Side-chain swaps in an antibody Fv against a bacterial DUF2591 protein

The target was a bacterial DUF2591 domain-containing protein, possibly just one domain of it. The site was a mostly helical surface, formed by stretches near both ends of the sequence, where hydrophobic side chains lay among lysines and glutamates. All structures and binding effects here were computed, and only experiments could confirm them.

Target: MNIEKSLKDIRIACKIADWFSIEQNVDYDFDISLGVLFAEGRMVFYNGNILEFTESITPDRIKYRYHYMTADCDLIFRYDNVPHHSEISTFPDHKHFPEKIIESNPVNIKEIIEEIIESLLAGST

Starting Fv: VH: QVQLVQSGAEVKKPGASVKVSCKASGYTKDESWFGWFRQAPGQGLEWIGDIDLGNGETNYNEIFKGKATMTADTSTNTAYMELSSLRSEDTAVYYCSRKKYLSRYAYWGQGTLVTVSS VL: DIQMTQRPDSLSASVGDRVTMSCKSSQSRGNVVLLQVGLTWYQQKPGQPPKLLIYWAIVQGSGVPDRFSGSGSGTDFTFTISSLQPEDIATYYCQNYINDRVTFGQGTKVEIK

Co-folded model of the target and the binder:
Amino acid sequence: MNIEKSLKDIRIACKIADWFSIEQNVDYDFDISLGVLFAEGRMVFYNGNILEFTESITPDRIKYRYHYMTADCDLIFRYDNVPHHSEISTFPDHKHFPEKIIESNPVNIKEIIEEIIESLLAGST
Amino acid sequence: QVQLVQSGAEVKKPGASVKVSCKASGYTKDESWFGWFRQAPGQGLEWIGDIDLGNGETNYNEIFKGKATMTADTSTNTAYMELSSLRSEDTAVYYCSRKKYLSRYAYWGQGTLVTVSS
Amino acid sequence: DIQMTQRPDSLSASVGDRVTMSCKSSQSRGNVVLLQVGLTWYQQKPGQPPKLLIYWAIVQGSGVPDRFSGSGSGTDFTFTISSLQPEDIATYYCQNYINDRVTFGQGTKVEIK
């Protein structure tokens, strides 16, 4: 696993998210020689929507959860790769909506932030 | 993988029209918008407009309204751009590109040279 | 209408040199964040279509070498090649998107000495 790319992605994601957030708390810890990364964070965007996330990387696997919700904590979407949905062709990678689960490609925090920002900008135009 | 294949080069006389095609493959539903551009010899890039292959919605650069007409064929995943009343100044390479969020254009066709000469 | 002015028009540098070029938007007011998310850098080699290198002013496109970077904010943006390689001979364009309009700068041509 190349955790240097993941670290770069986290740093860029925090930077672009800062343009649109009123709060941002992100902590991460890593060991390049062991190939280990753990990150977690919470971001509150200017419209009150909230992202909470975790990423865990070890030599054996990548595990992630990105949970995006309204200020009242109603789910907008969630991406994770927990193996509970074997019928989905991109298993274990999937995206959750309030009433359905669909296929997704593997994602990282940068891509999630980009999706959120695009959604924020679409609402303003 | 995303591919955009454009129709071949054209030689036209002033006053004629030309229709360039751009066939797309390997894209998802969320990426249905395409852009058209031109580049005259030795010059920079000009944006002609964007079209949504899904529903045919268009957004033209004002200077190309009345000159360019963009259409789409959803069944073949093909975008078209027609130029009317050609002049020698319309000699250029014409590009299609797949538009991603906020008008960033990540995938480009190979270009179609249109030459307008008497 | 927004105009994008690139500087210099051309430059010549040696392999390994750090190269910078600028792109300025004529938009003097308004939402600075929208200018940043609308700012893209492209590389175009002779006879080829443009290739996206940087979007949102600072984000590298997929598969883009680390030597290519973007910076700046507001109306002033900079593109940098940290160590010029022979394959980087090209014209570089900035592109703005705001108010449903796409505008390109005139380009900066990069050559090797």
């Amino acid at each position: 696993m190349n955790i240097e790319k993941s670290l770069k992605d986290i740093r860029i994601a925090c930077k672009i998210a800062d343009w649109f957030s009123i709060e941002q708390n992100v902590d991460y810890d890593f060991d390049i020689s062991l190939g280990v990364l753990f990150a977690e964070g919470r971001m509150v965007f200017y419209n009150g929507n909230i992202l909470e996330f975790t990423e865990s990387i070890t030599p054996d696997r990548i595990k992630y959860r990105y949970h995006y919700m309204t200020a009242d904590c109603d789910l907008i979407f969630r991406y994770d790769n927990v193996p509970h949905h074997s019928e989905i062709s991109t298993f274990p990678d999937h995206k959750h909506f309030p009433e359905k689960i669909i296929e997704s490609n593997p994602v990282n925090i940068k891509e999630i932030i980009e999706e959120i920002i695009e959604s924020l900008l679409a609402g303003s135009t | 993988q995303v591919q955009l294949v454009q129709s071949g080069a054209e030689v036209k006389k002033p006053g004629a029209s030309v229709k360039v095609s751009c066939k797309a493959s390997g894209y998802t539903k969320d990426e249905s918008w395409f852009g058209w551009f031109r580049q005259a010899p030795g010059q920079g890039l000009e944006w002609i407009g964007d079209i949504d292959l899904g529903n045919g919605e268009t957004n033209y650069n004002e200077i190309f309204k009345g000159k360019a007409t963009m259409t789409a064929d959803t069944s073949t995943n093909t975008a078209y751009m027609e130029l009317s009343s050609l002049r020698s100044e319309d000699t250029a390479v014409y590009y299609c590109s797949r538009k991603k969020y906020l008008s960033r254009y990540a995938y480009w066709g190979q270009g179609t040279l249109v030459t307008v000469s008497s | 209408d927004i105009q994008m002015t690139q500087r210099p028009d051309s430059l010549s540098a040696s392999v390994g040199d750090r190269v910078t070029m600028s792109c300025k938007s004529s938009q003097s007011r308004g939402n600075v964040v929208l200018l940043q998310v609308g700012l893209t850098w492209y590389q175009q080699k002779p006879g080829q279509p443009p290739k996206l290198l940087i979007y949102w002013a600072i984000v590298q496109g997929s598969g883009v070498p680390d030597r290519f970077s973007g910076s700046g904010s507001g109306t002033d943006f900079t593109f940098t090649i940290s160590s010029l390689q022979p394959e980087d001979i090209a014209t570089y364009y900035c592109q703005n998107y705001i108010n449903d309009r796409v505008t390109f700068g005139q380009g900066t041509k990069v050559e090797i000495k």

Numbering ran sequentially along each chain. A script chose the swaps, applying each step to the baseline, the best design so far.

Step 1 combined heavy-chain Y101->G with light-chain Q36->K. The CDR-H3 tyrosine had rested against target E118, and the CDR-L1 glutamine against target W19. Honestly, the mutant looked like an improvement in the predictions, and it became the baseline. Glycine only grazed E118, while lysine kept the W19 contact. Lysine can pair favorably with an aromatic ring, and glycine may have given the loop room, but neither effect was isolated.

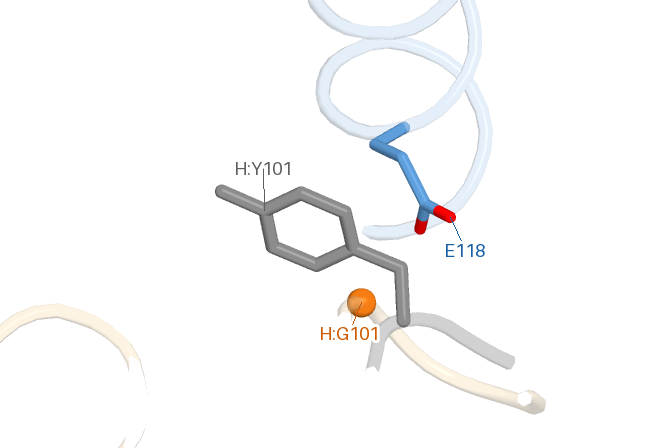
Heavy-chain Y101->G beside target E118, with the old side chain gray, the new residue orange and target residues blue. Dashes in these pictures mark polar contacts in a single prediction; the text follows the consensus of the predictions, so the two can differ.

Step 2 was light-chain K36->I/Y55->K. K36 had leaned on target W19, and the framework tyrosine had both lain against and hydrogen-bonded to target E114. The predicted grip loosened sharply, so the baseline stayed. Isoleucine still met W19 and the new lysine formed a salt bridge with E114, but light-chain I58 lost target I12 and light-chain Q60 lost its hydrogen bond to target K8. An exposed charge pair may have been a poor substitute for the tyrosine ring.

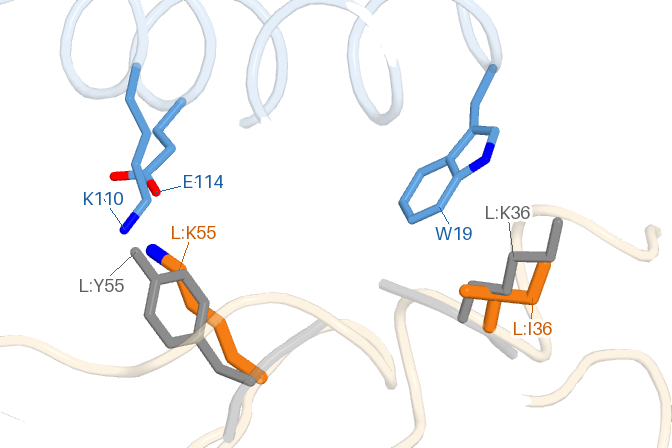
Light-chain K36->I/Y55->K with target W19, K110 and E114.

Step 3 tried light-chain Y55->R/I58->A. Y55 had held target E114, while I58 in CDR-L2 had nestled among target I12, K15, I16 and W19. Introduced into the baseline, the pair produced a large loss in predicted binding and was dropped. The variant could not be placed reliably on the target. Alanine was probably too small for that largely hydrophobic patch, although losing the tyrosine could also have been responsible.

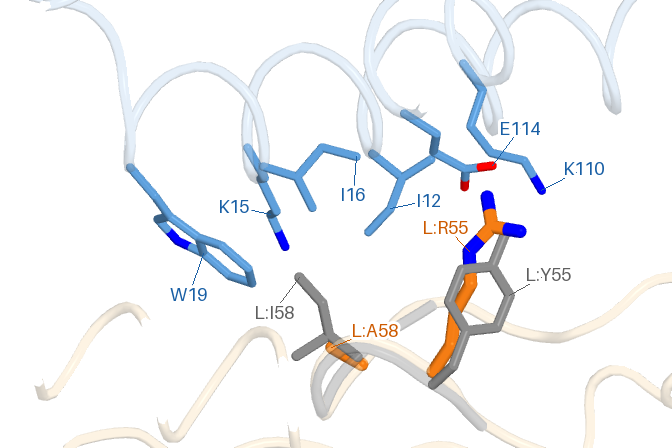
Light-chain Y55->R/I58->A overlaid on the baseline pose, with target I12, K15, I16, W19, K110 and E114.

Step 4 was light-chain V37->E/I58->T. The CDR-L1 valine had touched target W19, F20 and L121, and I58 had covered the neighboring patch. It seemed from the model that this variant bound far less strongly than the baseline, and it was discarded. Again no dependable pose emerged. Burying a carboxylate or hydroxyl against nonpolar groups costs hydration, which plausibly counted against both swaps.

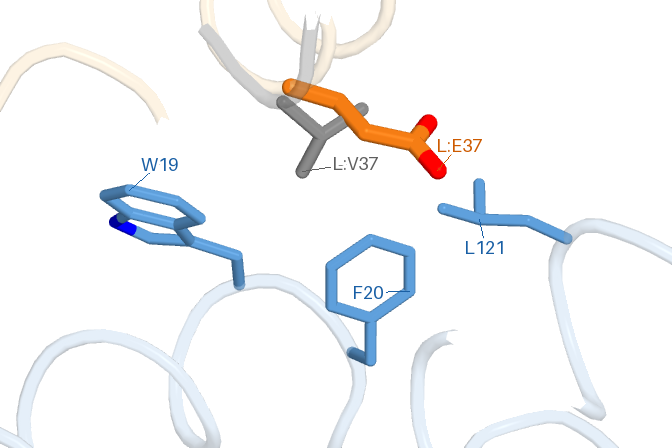
Light-chain V37->E overlaid on the baseline pose, with target W19, F20 and L121.

Step 5 paired heavy-chain S103->F in CDR-H3 with light-chain Y97->L in CDR-L3, neither of which had touched the target consistently. With these introduced, what we saw was tighter predicted binding, and both were carried forward. Phenylalanine reached target L121, while the new leucine stayed out of contact. Heavy-chain L102 also settled against target E118, and heavy-chain R104 moved its salt bridge from E118 to target E114. Added hydrophobic coverage was a likely cause, though an indirect effect of the leucine remained possible.

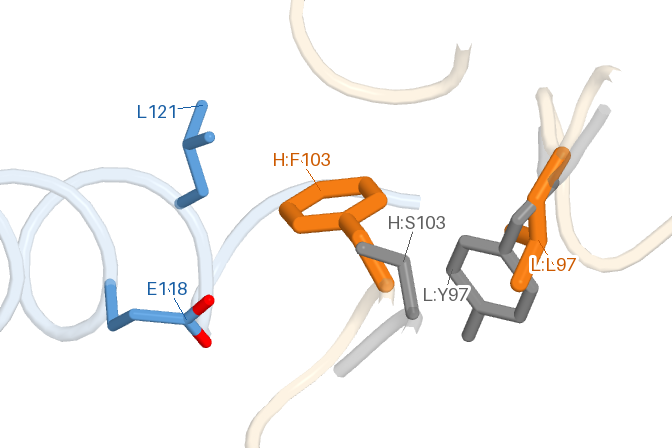
Heavy-chain S103->F and light-chain Y97->L, with target E118 and L121.

Step 6 joined heavy-chain L102->N to light-chain V59->R. The leucine had contacted target E118 and L121, with a backbone hydrogen bond to E118, and the CDR-L2 valine had rested on target K110. The variant was predicted to associate far less readily than the baseline and was set aside. The pose shifted: asparagine hydrogen-bonded to target S56, and arginine found a salt bridge with target D27 and a hydrogen bond to the backbone of target Y28. These apparently did not repay the lost contacts of light-chain V37 with target W19 and light-chain Y55 with target E114.

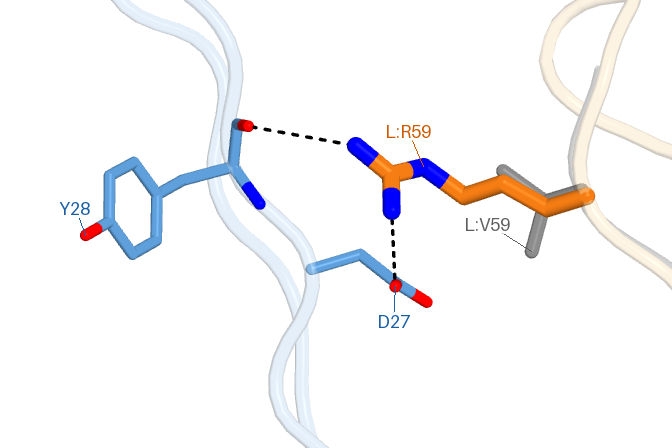
Light-chain V59->R with target D27 and Y28, the earlier binder overlaid on the variant's pose.

Step 7 tested heavy-chain L102->I with light-chain V59->A, again replacing the leucine on target E118 and L121 and the valine on target K110. The mutant looked like a step backward in predicted binding and was not kept. Isoleucine preserved the E118 interactions but lost L121, and alanine left K110 and only brushed target I12 and I16. Either reduction in nonpolar contact could have mattered.

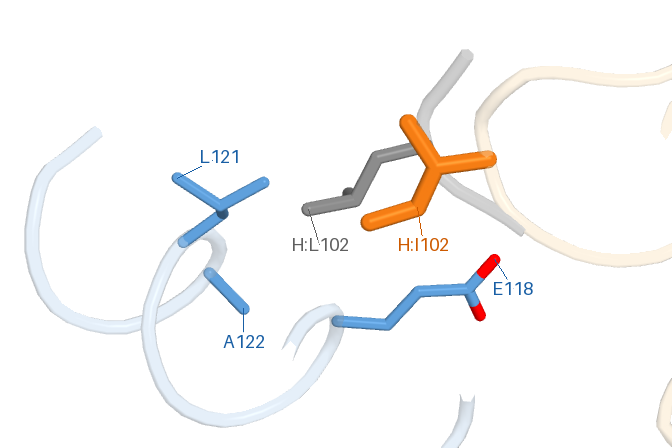
Heavy-chain L102->I with target E118, L121 and A122.

Step 8 was heavy-chain L102->I/R104->K, changing the same leucine and the arginine bridged to target E114. The modelled grip neither tightened nor loosened appreciably, and the baseline stood. Isoleucine again lost target L121, and lysine made only glancing contact with E114. That salt bridge therefore seemed dispensable, and light-chain V59->A became the likelier cause of the loss in step 7.

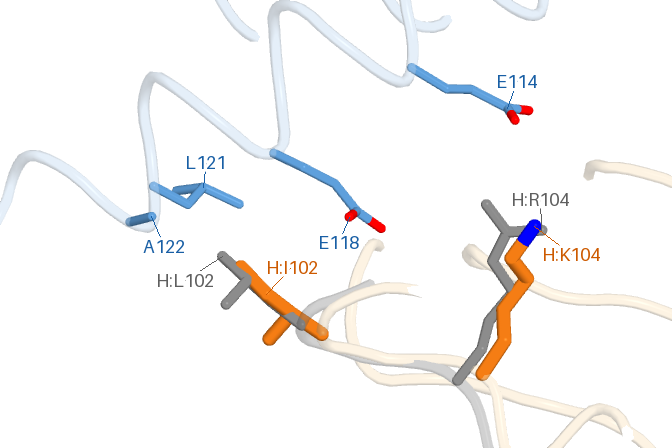
Heavy-chain L102->I/R104->K with target E114, E118, L121 and A122.

Step 9 tried light-chain V33->T/L34->A in CDR-L1, where valine had lain against target F20 and leucine had skimmed target L121. The pair produced little net change in predicted binding and was not adopted. Threonine, shaped much like valine, kept F20. Alanine made no lasting contact, and heavy-chain L102 also slipped off L121, suggesting some tolerance at this edge.

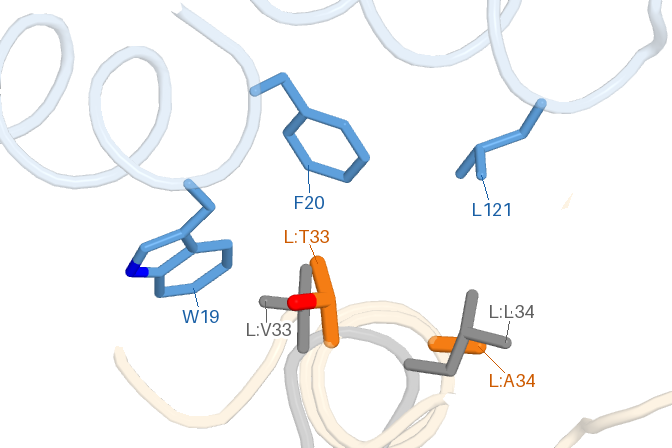
Light-chain V33->T/L34->A with target W19, F20 and L121.

Step 10 combined heavy-chain G101->L with light-chain K36->Q. Glycine had scarcely reached target E118, and lysine had rested on target W19. The variant was predicted to bind much less strongly than the baseline and was rejected. Leucine contacted E118 and glutamine kept W19, but heavy-chain L102 lost its backbone bond to E118 and heavy-chain R104 its bridge to target E114. Bulk at heavy-chain 101 may have displaced the loop, consistent with step 1, but light-chain 36 changed both times too.

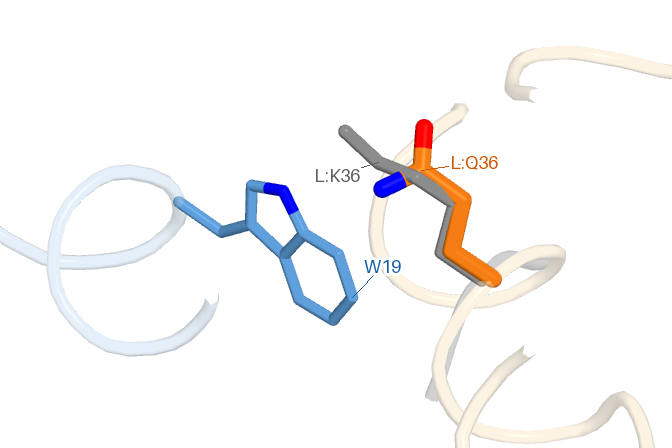
Light-chain K36->Q beside target W19.

Step 11 paired heavy-chain F103->I with light-chain K36->F, replacing residues that touched target L121 and W19, respectively. What we saw in the prediction was much looser binding, so neither was retained. The modelled placement was too uncertain for contacts to explain the result. A rigid ring may have fitted poorly where flexible lysine had been, or branched isoleucine may have disturbed CDR-H3.

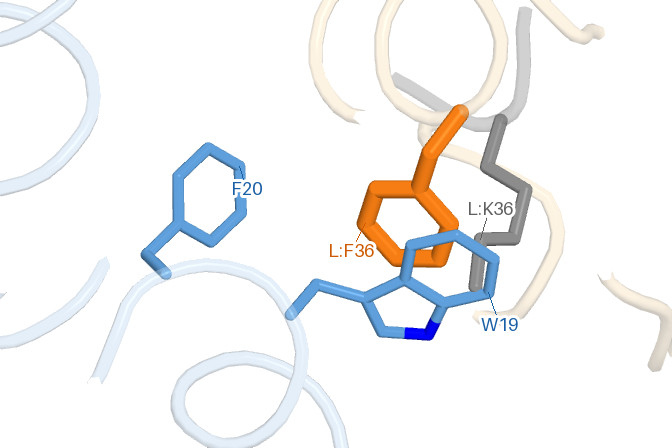
Light-chain K36->F with target W19 and F20.

Step 12 was heavy-chain F103->L with light-chain N99->D. Phenylalanine had covered target L121, whereas the CDR-L3 asparagine had no stable target partner. The variant was expected to associate about as readily as the baseline, which remained in place. Leucine only just reached L121, and aspartate stayed clear of the target. An aromatic ring thus seemed optional at heavy-chain 103.

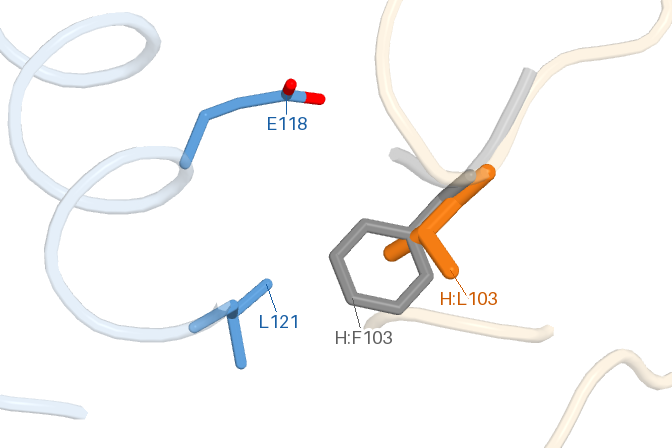
Heavy-chain F103->L with target E118 and L121.

Step 13 joined heavy-chain L102->R to light-chain V33->P. Leucine had engaged target E118 and L121, and valine target F20. This mutant looked like an improvement in predicted binding and became the baseline. Arginine kept the E118 interactions and hydrogen-bonded to the L121 backbone, while proline kept F20. Heavy-chain F103 gained contact with E118, and light-chain L34 settled onto L121. Arginine may have capped the end of the target helix and proline stiffened CDR-L1, but their contributions were not separated.

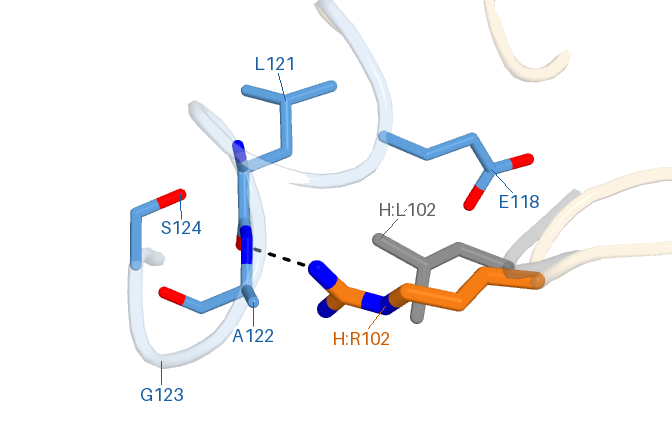
Heavy-chain L102->R with target E118, L121, A122, G123 and S124.

Step 14 tried light-chain P33->V/Y55->K. Proline had sat against target F20, and tyrosine had held target E114. The computed grip loosened greatly, and the baseline stayed. Valine touched target W19 and F20, lysine bridged to E114, and light-chain V59 reached target I16. Heavy-chain R104 switched from E114 to target E118, against which heavy-chain R102 and F103 no longer rested. Since valine had served in earlier baselines, removing the tyrosine was the stronger suspect.

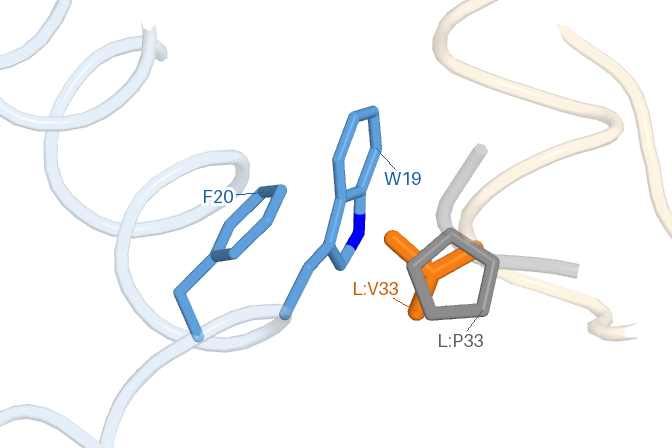
Light-chain P33->V with target W19 and F20.

The best design overall came from step 13, carrying heavy-chain Y101->G/L102->R/S103->F and light-chain V33->P/Q36->K/Y97->L. It was predicted to bind far better than the start, with a confidently modelled interface.

Final Fv: VH: QVQLVQSGAEVKKPGASVKVSCKASGYTKDESWFGWFRQAPGQGLEWIGDIDLGNGETNYNEIFKGKATMTADTSTNTAYMELSSLRSEDTAVYYCSRKKGRFRYAYWGQGTLVTVSS VL: DIQMTQRPDSLSASVGDRVTMSCKSSQSRGNVPLLKVGLTWYQQKPGQPPKLLIYWAIVQGSGVPDRFSGSGSGTDFTFTISSLQPEDIATYYCQNLINDRVTFGQGTKVEIK

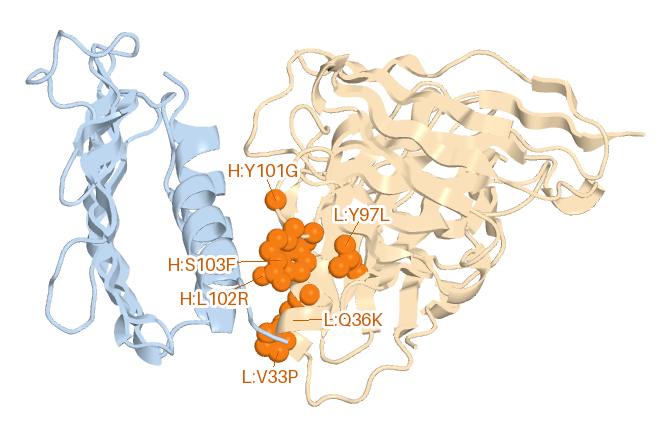
The final complex, with the target pale blue, the binder pale orange and side chains changed from the start as orange spheres.

The predictions favored nonpolar coverage of target I12, I16, W19, F20, I117 and L121, supplied largely by light-chain V37, W56 and I58, with light-chain P33 and L34 at the edge and V59 on target K110. Light-chain W56 and the D66 salt bridge to target K8 persisted but were never varied. At target E114 they favored light-chain Y55, offering both a ring and a hydrogen bond, and at target W19, light-chain K36. Around target E118 and L121, the preferred heavy-chain loop had glycine at 101, arginine reaching the target backbone at 102, and phenylalanine or leucine at 103.

Although every swap came with a partner, the predictions argued against a positive residue in place of light-chain Y55, charge at light-chain 37, shrinking light-chain I58 or V59, and bulk at heavy-chain 101. New salt bridges did not rescue predicted binding when existing close contacts were given up.